Side-chain substitutions in a nanobody against an IS200-like transposase domain protein

The target was a transposase IS200-like domain-containing protein from Lentisphaerota.

Target sequence: MYNYRKMTQEQKKDVVRTRKINRLPLHQPFHHMDGITKTYLITSANYEHNHIMANESRRNEFQEKIFSLCKKTSTEIHCWCILSNHYHLLIKTELQQFSNSLSKLHWGTSFQWNKEDSTPGRKVWHSFSDRVIRNESHFWATVNYINSNPVKHGYVKKADQWSCSSIHDYLVNFGREKLIEIWNNHPLDDYGKGWDW

Starting nanobody, numbered sequentially along the chain: QLQLVESGGGLVQPGGSLRLSCAASGFDFSDYNMAWVRQPHGKGLEYIATINYGGSNKWYSDSVKGRFTISRDNAKNTLYLQMNSLKPEDTAMYYCARLAGGKGIPTDRYKGQGTQVTVSS

Structure prediction before any mutation:
């Protein structure tokens, strides 16, 4: 998705790549394939933004699958949030290996959830997007974006009320005072505007 | 191999107290941040208290702040929750959880099987 025209100038330097892991997209931007480990924001949505993960137990199971995938691919996961129809991950990984494994996870959850819901042949996922994180300020703005996402979408009044979120790790690691400082020093402004799910 | 075993739940009257324990094994307990999470019957999970790997930082949800105290004993690989002034709305399954963060690089989360707390007159 290419909905970040109002991002900061630094954020606009990052080329967003959209890919369909099981087939190439019709207009594919370049992505880096040299095996280098970088930090990425990963975003994926259920097909047509349907709320296929509305059930909390399903979100919890999917969270566990994401952590297992990160362990399998030697991926560092720094921040995450799983909502009823999309998710965000902030990860440090080799992207090609991670992308291949994520495609298999999406296929597996599509098979499982279609069986559970009696919806054979339903398309469950859009392609995912990846955005390279360029610097420390971009990193922390992304953390703020991900951890605040359940409030932004109106699921909860306070971020700590959403269970499938990294906010709980950040609260205990940094404390409330430090998190407020991080929020103030890395404001969202129009970060992620037009590409919210 | 990796295990979190909760205990100390039971039936208690409103205004009463309980102390929950969580025995950890199969990992280096002192490297991980820990949490207590509860689930009322038919409702979603609620993070109610967290504590960092060293025990110096704690967080409480508004629903339990001032009534519950999280603590840990790293020599005994045990997490605790002291619950005072219990209310009927505290009735839930209580889970010990290992968080992703801690001393090192974030890893997976893990949740135990839970212990039931029932607050009823």
């Amino acid at each position: 998705m290419y909905n970040y025209r109002k991002m900061t100038q630094e954020q606009k330097k990052d080329v967003v790549r959209t890919r369909k892991i099981n087939r190439l997209p019709l207009h594919q931007p370049f992505h880096h394939m040299d095996g280098i480990t970088k930090t990425y924001l990963i975003t994926s949505a259920n097909y047509e933004h349907n709320h296929i993960m509305a059930n909390e137990s399903r979100r919890n199971e999917f969270q566990e699958k994401i952590f297992s995938l990160c362990k399998k691919t030697s991926t560092e996961i720094h921040c995450w949030c799983i909502l009823s129809n999309h998710y965000h991950l902030l990860i440090k990984t080799e992207l090609q290996q991670f992308s291949n494994s994520l495609s298999k996870l999406h296929w597996g959850t599509s098979f499982q959830w279609n069986k559970e819901d009696s919806t054979p042949g339903r398309k469950v996922w859009h392609s995912f997007s990846d955005r390279v994180i360029r610097n420390e300020s971009h990193f922390w703005a992304t953390v703020n974006y991900i951890n605040s996402n359940p409030v932004k979408h109106g699921y909860v009044k306070k971020a700590d009320q959403w269970s499938c979120s990294s906010i709980h790790d950040y609260l205990v690691n940094f404390g409330r005072e430090k998190l407020i400082e991080i929020w103030n020093n890395h404001p969202l402004d129009d970060y992620g505007k037009g590409w919210d799910w | 191999q990796l295990q979190l075993v909760e205990s100390g739940g039971g039936l208690v009257q409103p205004g009463g107290s309980l102390r929950l324990s969580c025995a950890a094994s199969g990992f280096d307990f002192s490297d991980y941040n820990m949490a207590w999470v509860r689930q009322p019957h038919g409702k979603g999970l609620e993070y109610i208290a967290t504590i960092n790997y060293g025990g110096s930082n704690k967080w409480y949800s508004d629903s339990v702040k001032g009534r519950f105290t999280i603590s840990r004993d790293n020599a005994k690989n045990t997490l605790y929750l002291q619950m005072n002034s219990l209310k009927p709305e505290d009735t839930a399954m209580y889970y010990c959880a290992r968080l992703a963060g801690g001393k090192g690089i974030p890893t997976d989360r893990y949740k135990g099987q839970g212990t039931q707390v029932t607050v009823s007159s």

Every structure and every effect on binding described here was computed, not measured.

Round 1. With A100→I and R109→G applied to the starting binder, predicted binding was reduced. A100 had rested against target F67 and W80, with its backbone hydrogen-bonded to target D169, while R109 had met W80 and formed a salt bridge with D169. Both replacements only grazed the target, and the pose shifted. Either added bulk or lost charge could have been responsible.

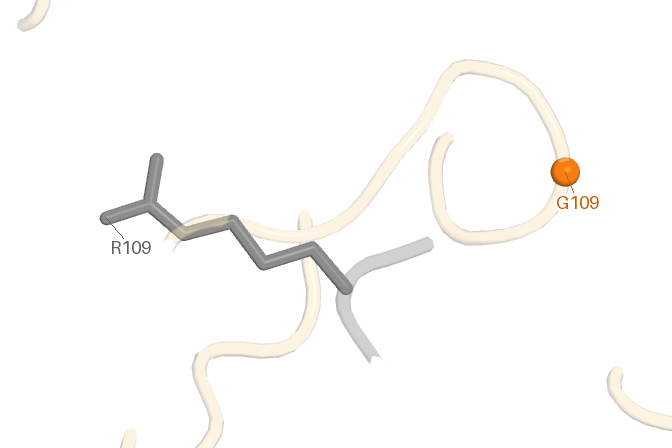
R109→G, with the old binder laid onto the new pose, the old side chain gray and the new one orange; target residues, blue in other close-ups, are too distant to draw. These views use one predicted model apiece and draw its polar contacts as dashes; the text goes by what most predictions agree on, which may be fewer bonds.

Round 2. Following N33→S and L99→W, the binder was expected to hold the target far less tightly. N33 had touched target V172 and hydrogen-bonded to N173, while L99 had skimmed target H168, D169 and V172. The variant could not be placed reliably, so no new contacts explained the loss.

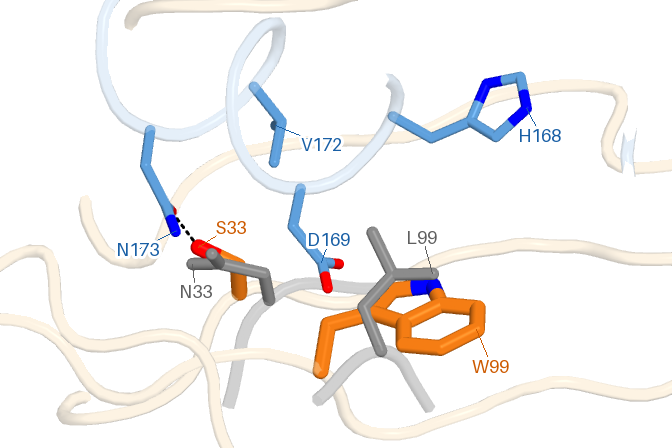
L99→W and N33→S with target H168, D169, V172 and N173.

Round 3. D108→K was a probable improvement in modelled binding. The aspartate had lain against target F67, whereas the lysine reached target E64 and formed a salt bridge, suggesting that positive charge suited this acidic stretch of helix. Binder L99 also settled against target H168, and binder R109 gained a hydrogen bond to the backbone of target S163. This became the best design so far.

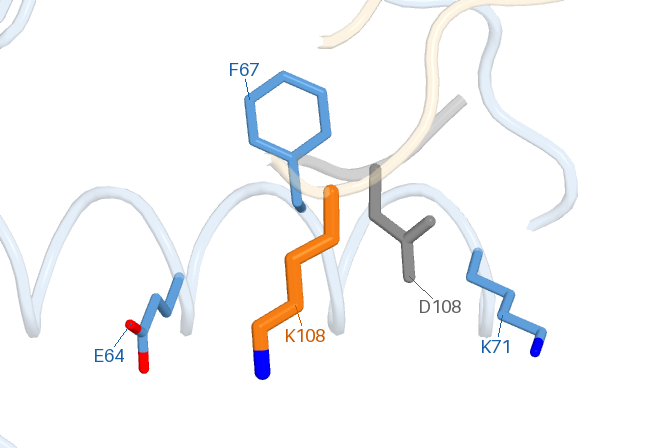
D108→K with target E64, F67 and K71.

Round 4. According to the prediction, I51→W and A100→L made the binder much worse at holding the target. I51 had only brushed target V172, while A100 had fitted against target F67 and W80. No dependable pose emerged. As in round 1, a larger residue at 100 may have lacked room, but neither round isolated it.

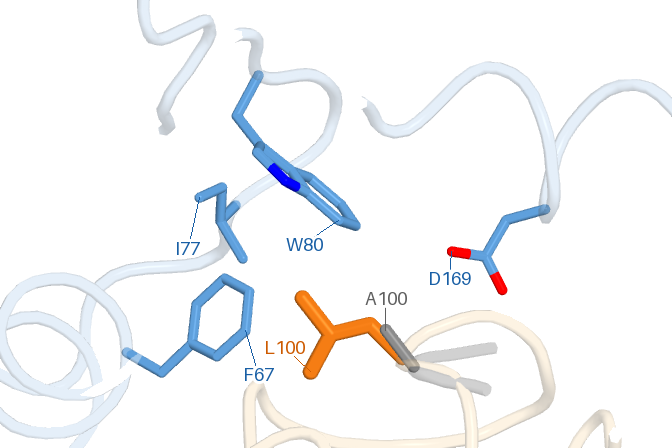
A100→L with target F67, I77, W80 and D169.

Round 5. With P106→D and R109→F applied, computed binding was greatly reduced. Binder position 106 gave up its packing against target I77, which binder T107 took over. F109 lost arginine's contact with target W80, its salt bridge to D169 and its hydrogen bonds to the S163 and S165 backbones. Both substitutions made the loop more negative, plausibly a poor match for this acidic surface.

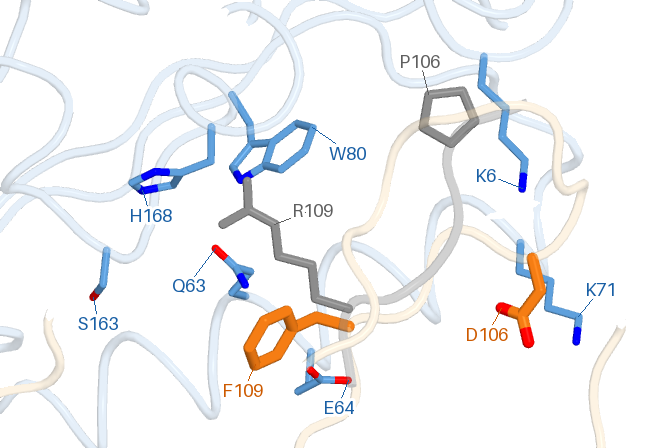
R109→F and P106→D with target residues including Q63, E64, K71, W80 and S163.

Round 6. Following N52→I and G101→H, the binder was predicted to bind much less tightly. H101 kept glycine's backbone hydrogen bond to target D169, added one to the backbone of target H78, and lay against H78, D169 and Y170. However, binder positions 52 and 57 loosened from target V172, and binder L99 from target H168. Those losses may have outweighed the gains.

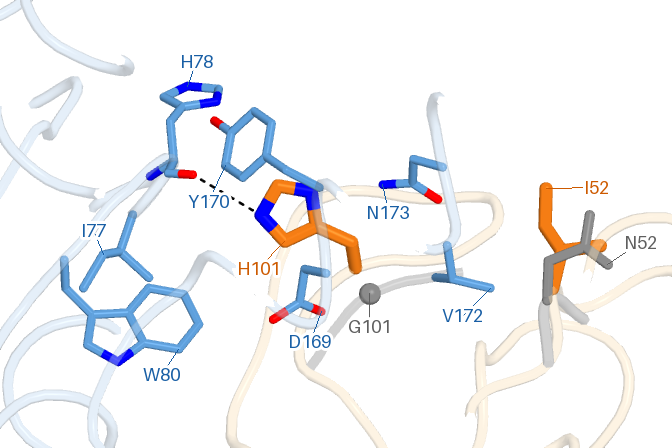
G101→H and N52→I with target residues including H78, D169, Y170 and V172.

Round 7. G101→K with T107→I was a probable large impairment in modelled binding. K101 lost the backbone bond to target D169 and found no lasting partner, while I107, like threonine, only grazed target F67. Binder N57 and L99 also lost their contacts with target V172 and H168, respectively.

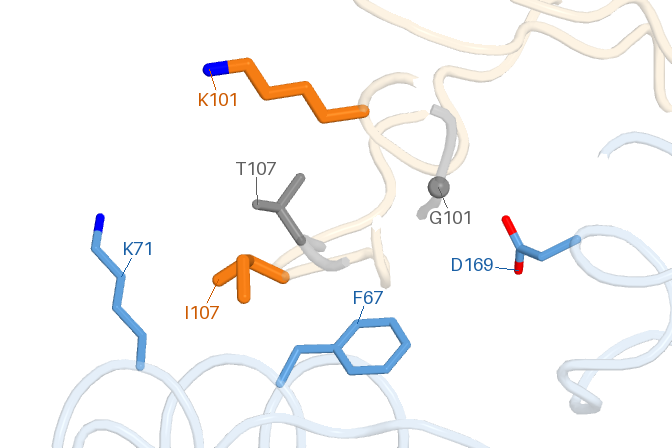
T107→I and G101→K with target F67, K71 and D169.

Round 8. By the prediction, G101→L and T107→G left the binder worse at holding the target. L101 retained the backbone bond and leaned on target D169 and Y170, and G107 stayed at the fringe of target F67. Farther away, binder L45 lost its packing against target E56. The local contacts did not explain the decline.

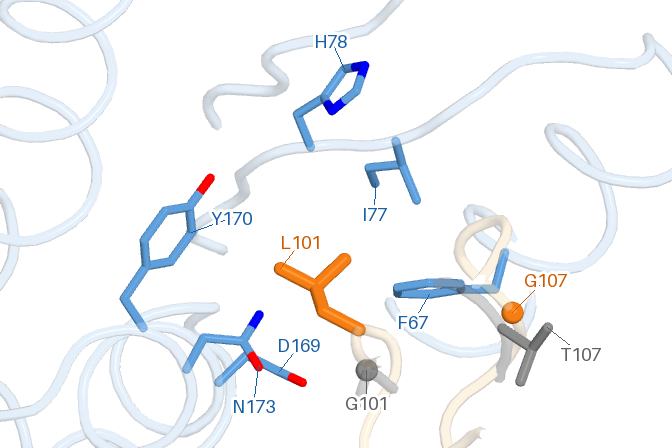
G101→L and T107→G with target residues including F67, H78, D169 and Y170.

Round 9. With T107→I applied alone, predicted binding fell sharply. The variant had no trustworthy pose, although threonine had scarcely met target F67, so contacts offered no explanation. Threonine may have helped shape the loop. This substitution could have accounted for much of the loss in round 7.

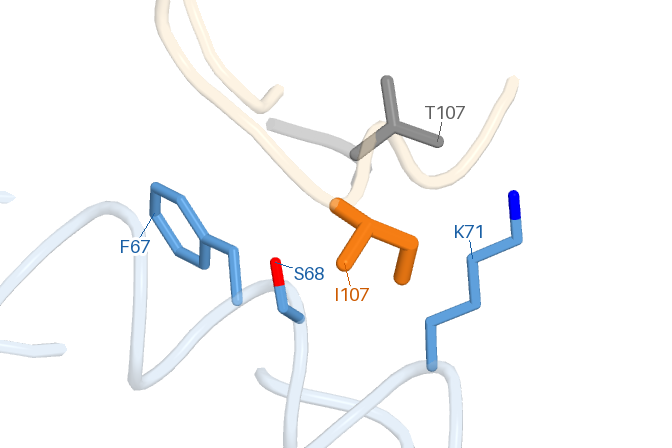
T107→I with target F67, S68 and K71.

Round 10. Following G101→R, the binder was expected to bind less tightly. Arginine lost the backbone bond to target D169 and made no persistent contact. Binder P106 gained contact with target W80, but binder N57 and L99 let go of target V172 and H168. A long side chain here seemed to disturb how the binder sat, despite a charge complementary to D169.

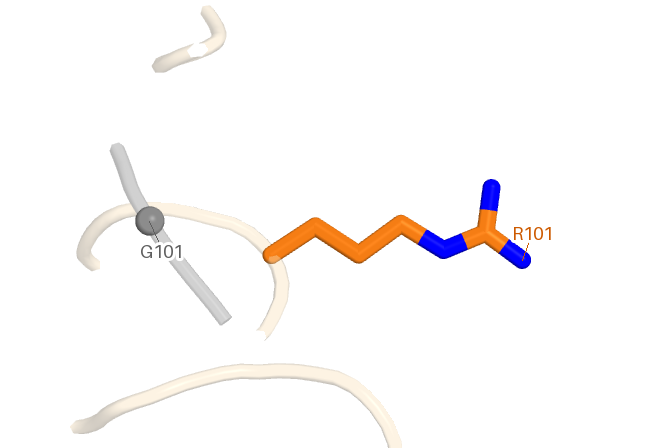
G101→R, with the old binder laid onto the new pose and no target residue near enough to draw.

Round 11. G101→D was a probable impairment in computed binding. Aspartate lost the bond to target D169 and merely skimmed N173. Binder P106 gained target H78 and W80, but binder L45, N57 and L99 all lost packing. Since both charges fared poorly at 101, glycine's small size or backbone freedom probably mattered more than electrostatics.

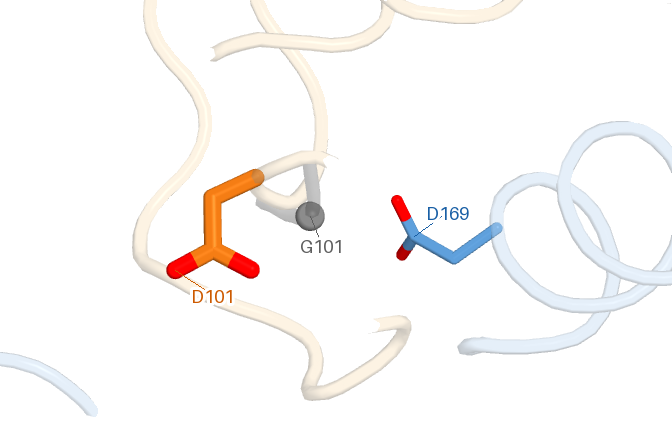
G101→D with target D169.

Round 12. According to the prediction, G54→D and P106→F made the binder better at holding the target. Proline had rested only on target I77, whereas the phenylalanine ring spread across I77, H78, W80, D169 and Y170. Binder position 54 had no stable contact before or after, so covering this aromatic-rich patch was the likelier cause, though it was not isolated. Despite binder L99 losing target H168, both substitutions joined K108 in the best design so far.

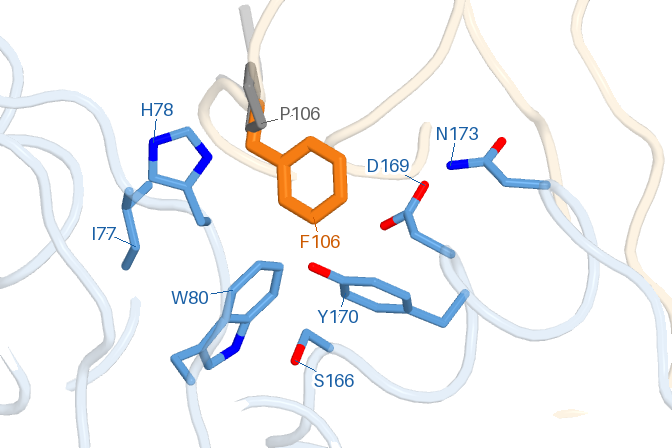
P106→F with target residues including I77, H78, W80, D169 and Y170.

Round 13. With N33→M and F106→H applied, modelled binding was greatly reduced. No reliable pose remained. Methionine could not reproduce the hydrogen bonds from binder N33 to target D169 and N173, and histidine offered a smaller, more polar ring to the patch around target W80. Either could have caused the loss.

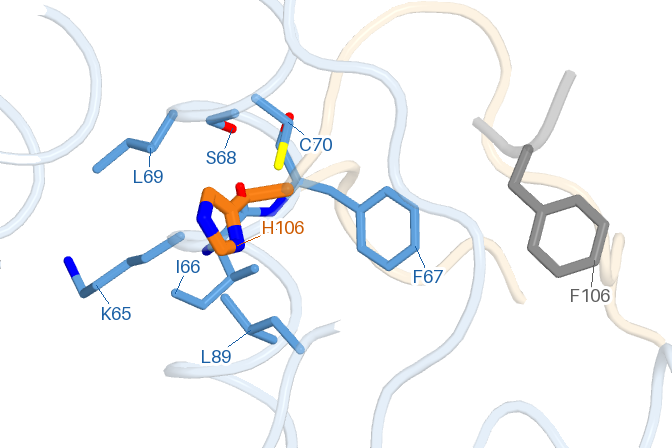
F106→H, with the variant laid onto the earlier design's pose, beside target residues including I66, F67, S68 and C70.

Round 14. Following W59→Y and I105→L, the binder was predicted to bind more tightly. Y59 preserved tryptophan's packing against target D160 and L171 and added a hydrogen bond to D160, a natural partner for a hydroxyl. L105 met target E76 as isoleucine had. Binder L99 regained target H168, while binder K108 lost a contact with target F67 and binder R109 lost its salt bridge to target D169. The new hydrogen bond was a plausible but unseparated cause, and both substitutions were carried forward.

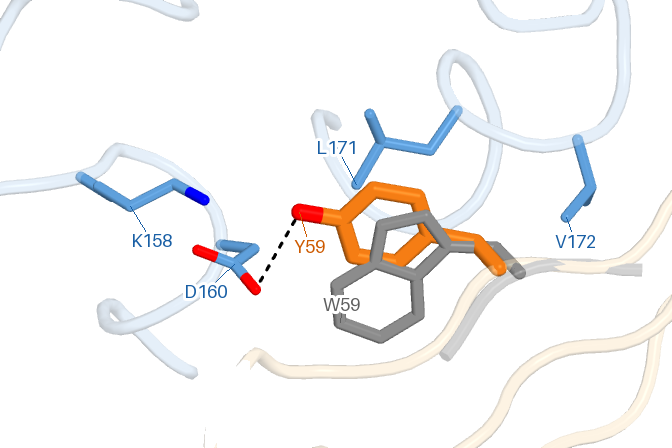
W59→Y with target K158, D160, L171 and V172.

Round 15. L105→I with F106→G was a probable severe impairment in modelled binding. I105 drifted from target E76, and G106 only brushed target P25 and I77. New contacts from binder Y59 to target R176 and a restored salt bridge from binder R109 did not compensate. Because isoleucine had served at 105 earlier, losing the ring was the likelier problem.

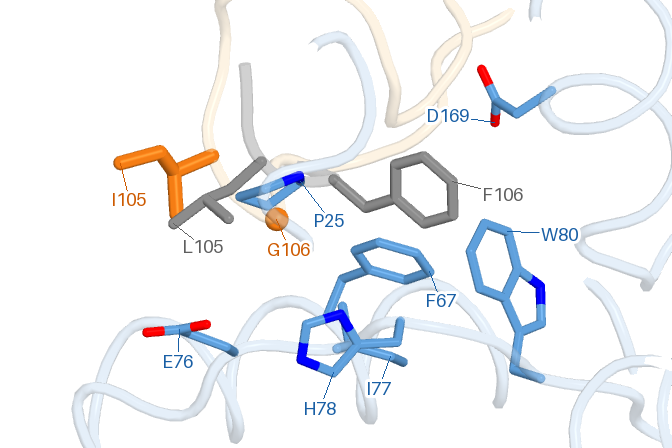
F106→G and L105→I with target residues including P25, E76, I77, H78 and W80.

Round 16. By the prediction, R109→S made the binder about as good at holding the target as the best design so far. Arginine had hydrogen-bonded to target Q63 and the S163 backbone, whereas serine hardly reached Q63. With its salt bridge already gone, arginine apparently contributed little. The substitution was not kept.

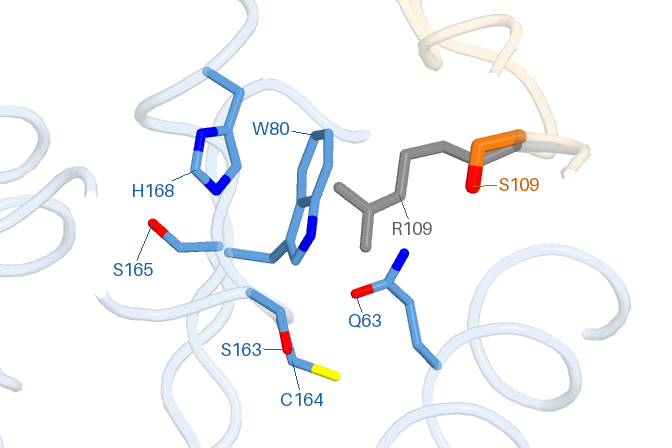
R109→S with target residues including Q63, W80, S163 and S165.

Round 17. With L99→K applied, predicted binding dropped steeply. Leucine had nestled against target H168 and D169, and the lysine variant could not be positioned with confidence. Burying a charge there may have cost more than pairing with D169 could repay.

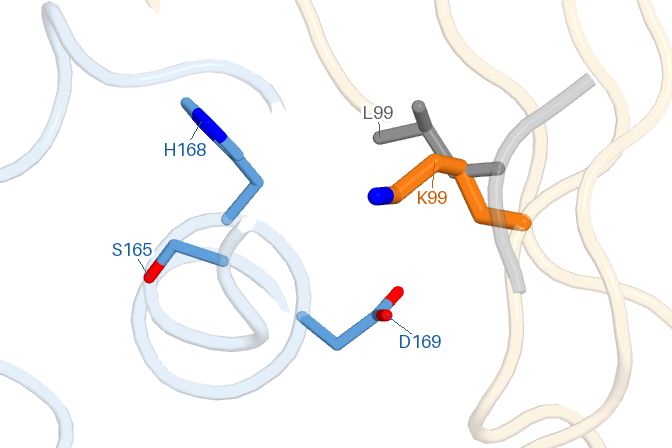
L99→K with target S165, H168 and D169.

The best design overall came from round 14 and carried G54→D, W59→Y, I105→L, P106→F and D108→K. It was predicted to bind far better than the start, with a confidently modelled interface.

Final sequence: QLQLVESGGGLVQPGGSLRLSCAASGFDFSDYNMAWVRQPHGKGLEYIATINYDGSNKYYSDSVKGRFTISRDNAKNTLYLQMNSLKPEDTAMYYCARLAGGKGLFTKRYKGQGTQVTVSS

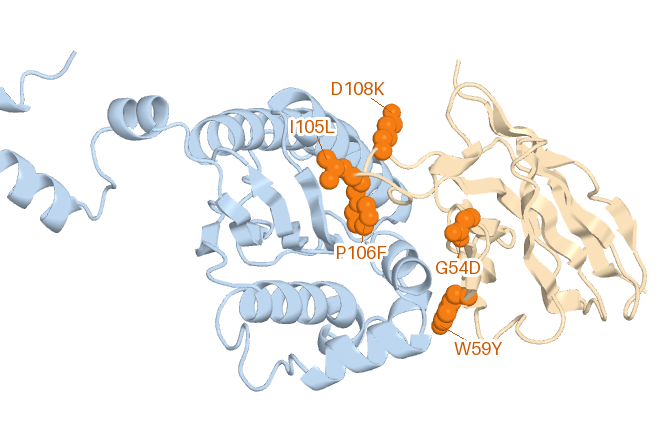
The whole final complex, with the target pale blue, the binder pale orange and the side chains that differ from the start as orange spheres.

The predictions favored a binder that closely followed the target helix from H168 to N173. Binder N33 and N57 supplied hydrogen bonds there, T50 and N52 covered target V172, and uncharged binder L99 lay against target H168 and D169. Small residues at binder 100 and 101 offered their backbones to D169. Around this core, the favored designs placed phenylalanine at 106 on the patch around target W80, lysine at 108 beside target E64, tyrosine at 59 against target D160, and an aliphatic side chain at 105 by target E76. Binder L45, Y47 and D62 met target E56, H168 and K158, respectively, but were never varied.

The predictions disfavored charge at binder 99 or 101 and isoleucine at 107, and no variant replacing G101 improved. On the weaker evidence of paired substitutions, they also argued against enlarging A100 or replacing N33, N52 or F106. Position 109 tolerated serine in the final design.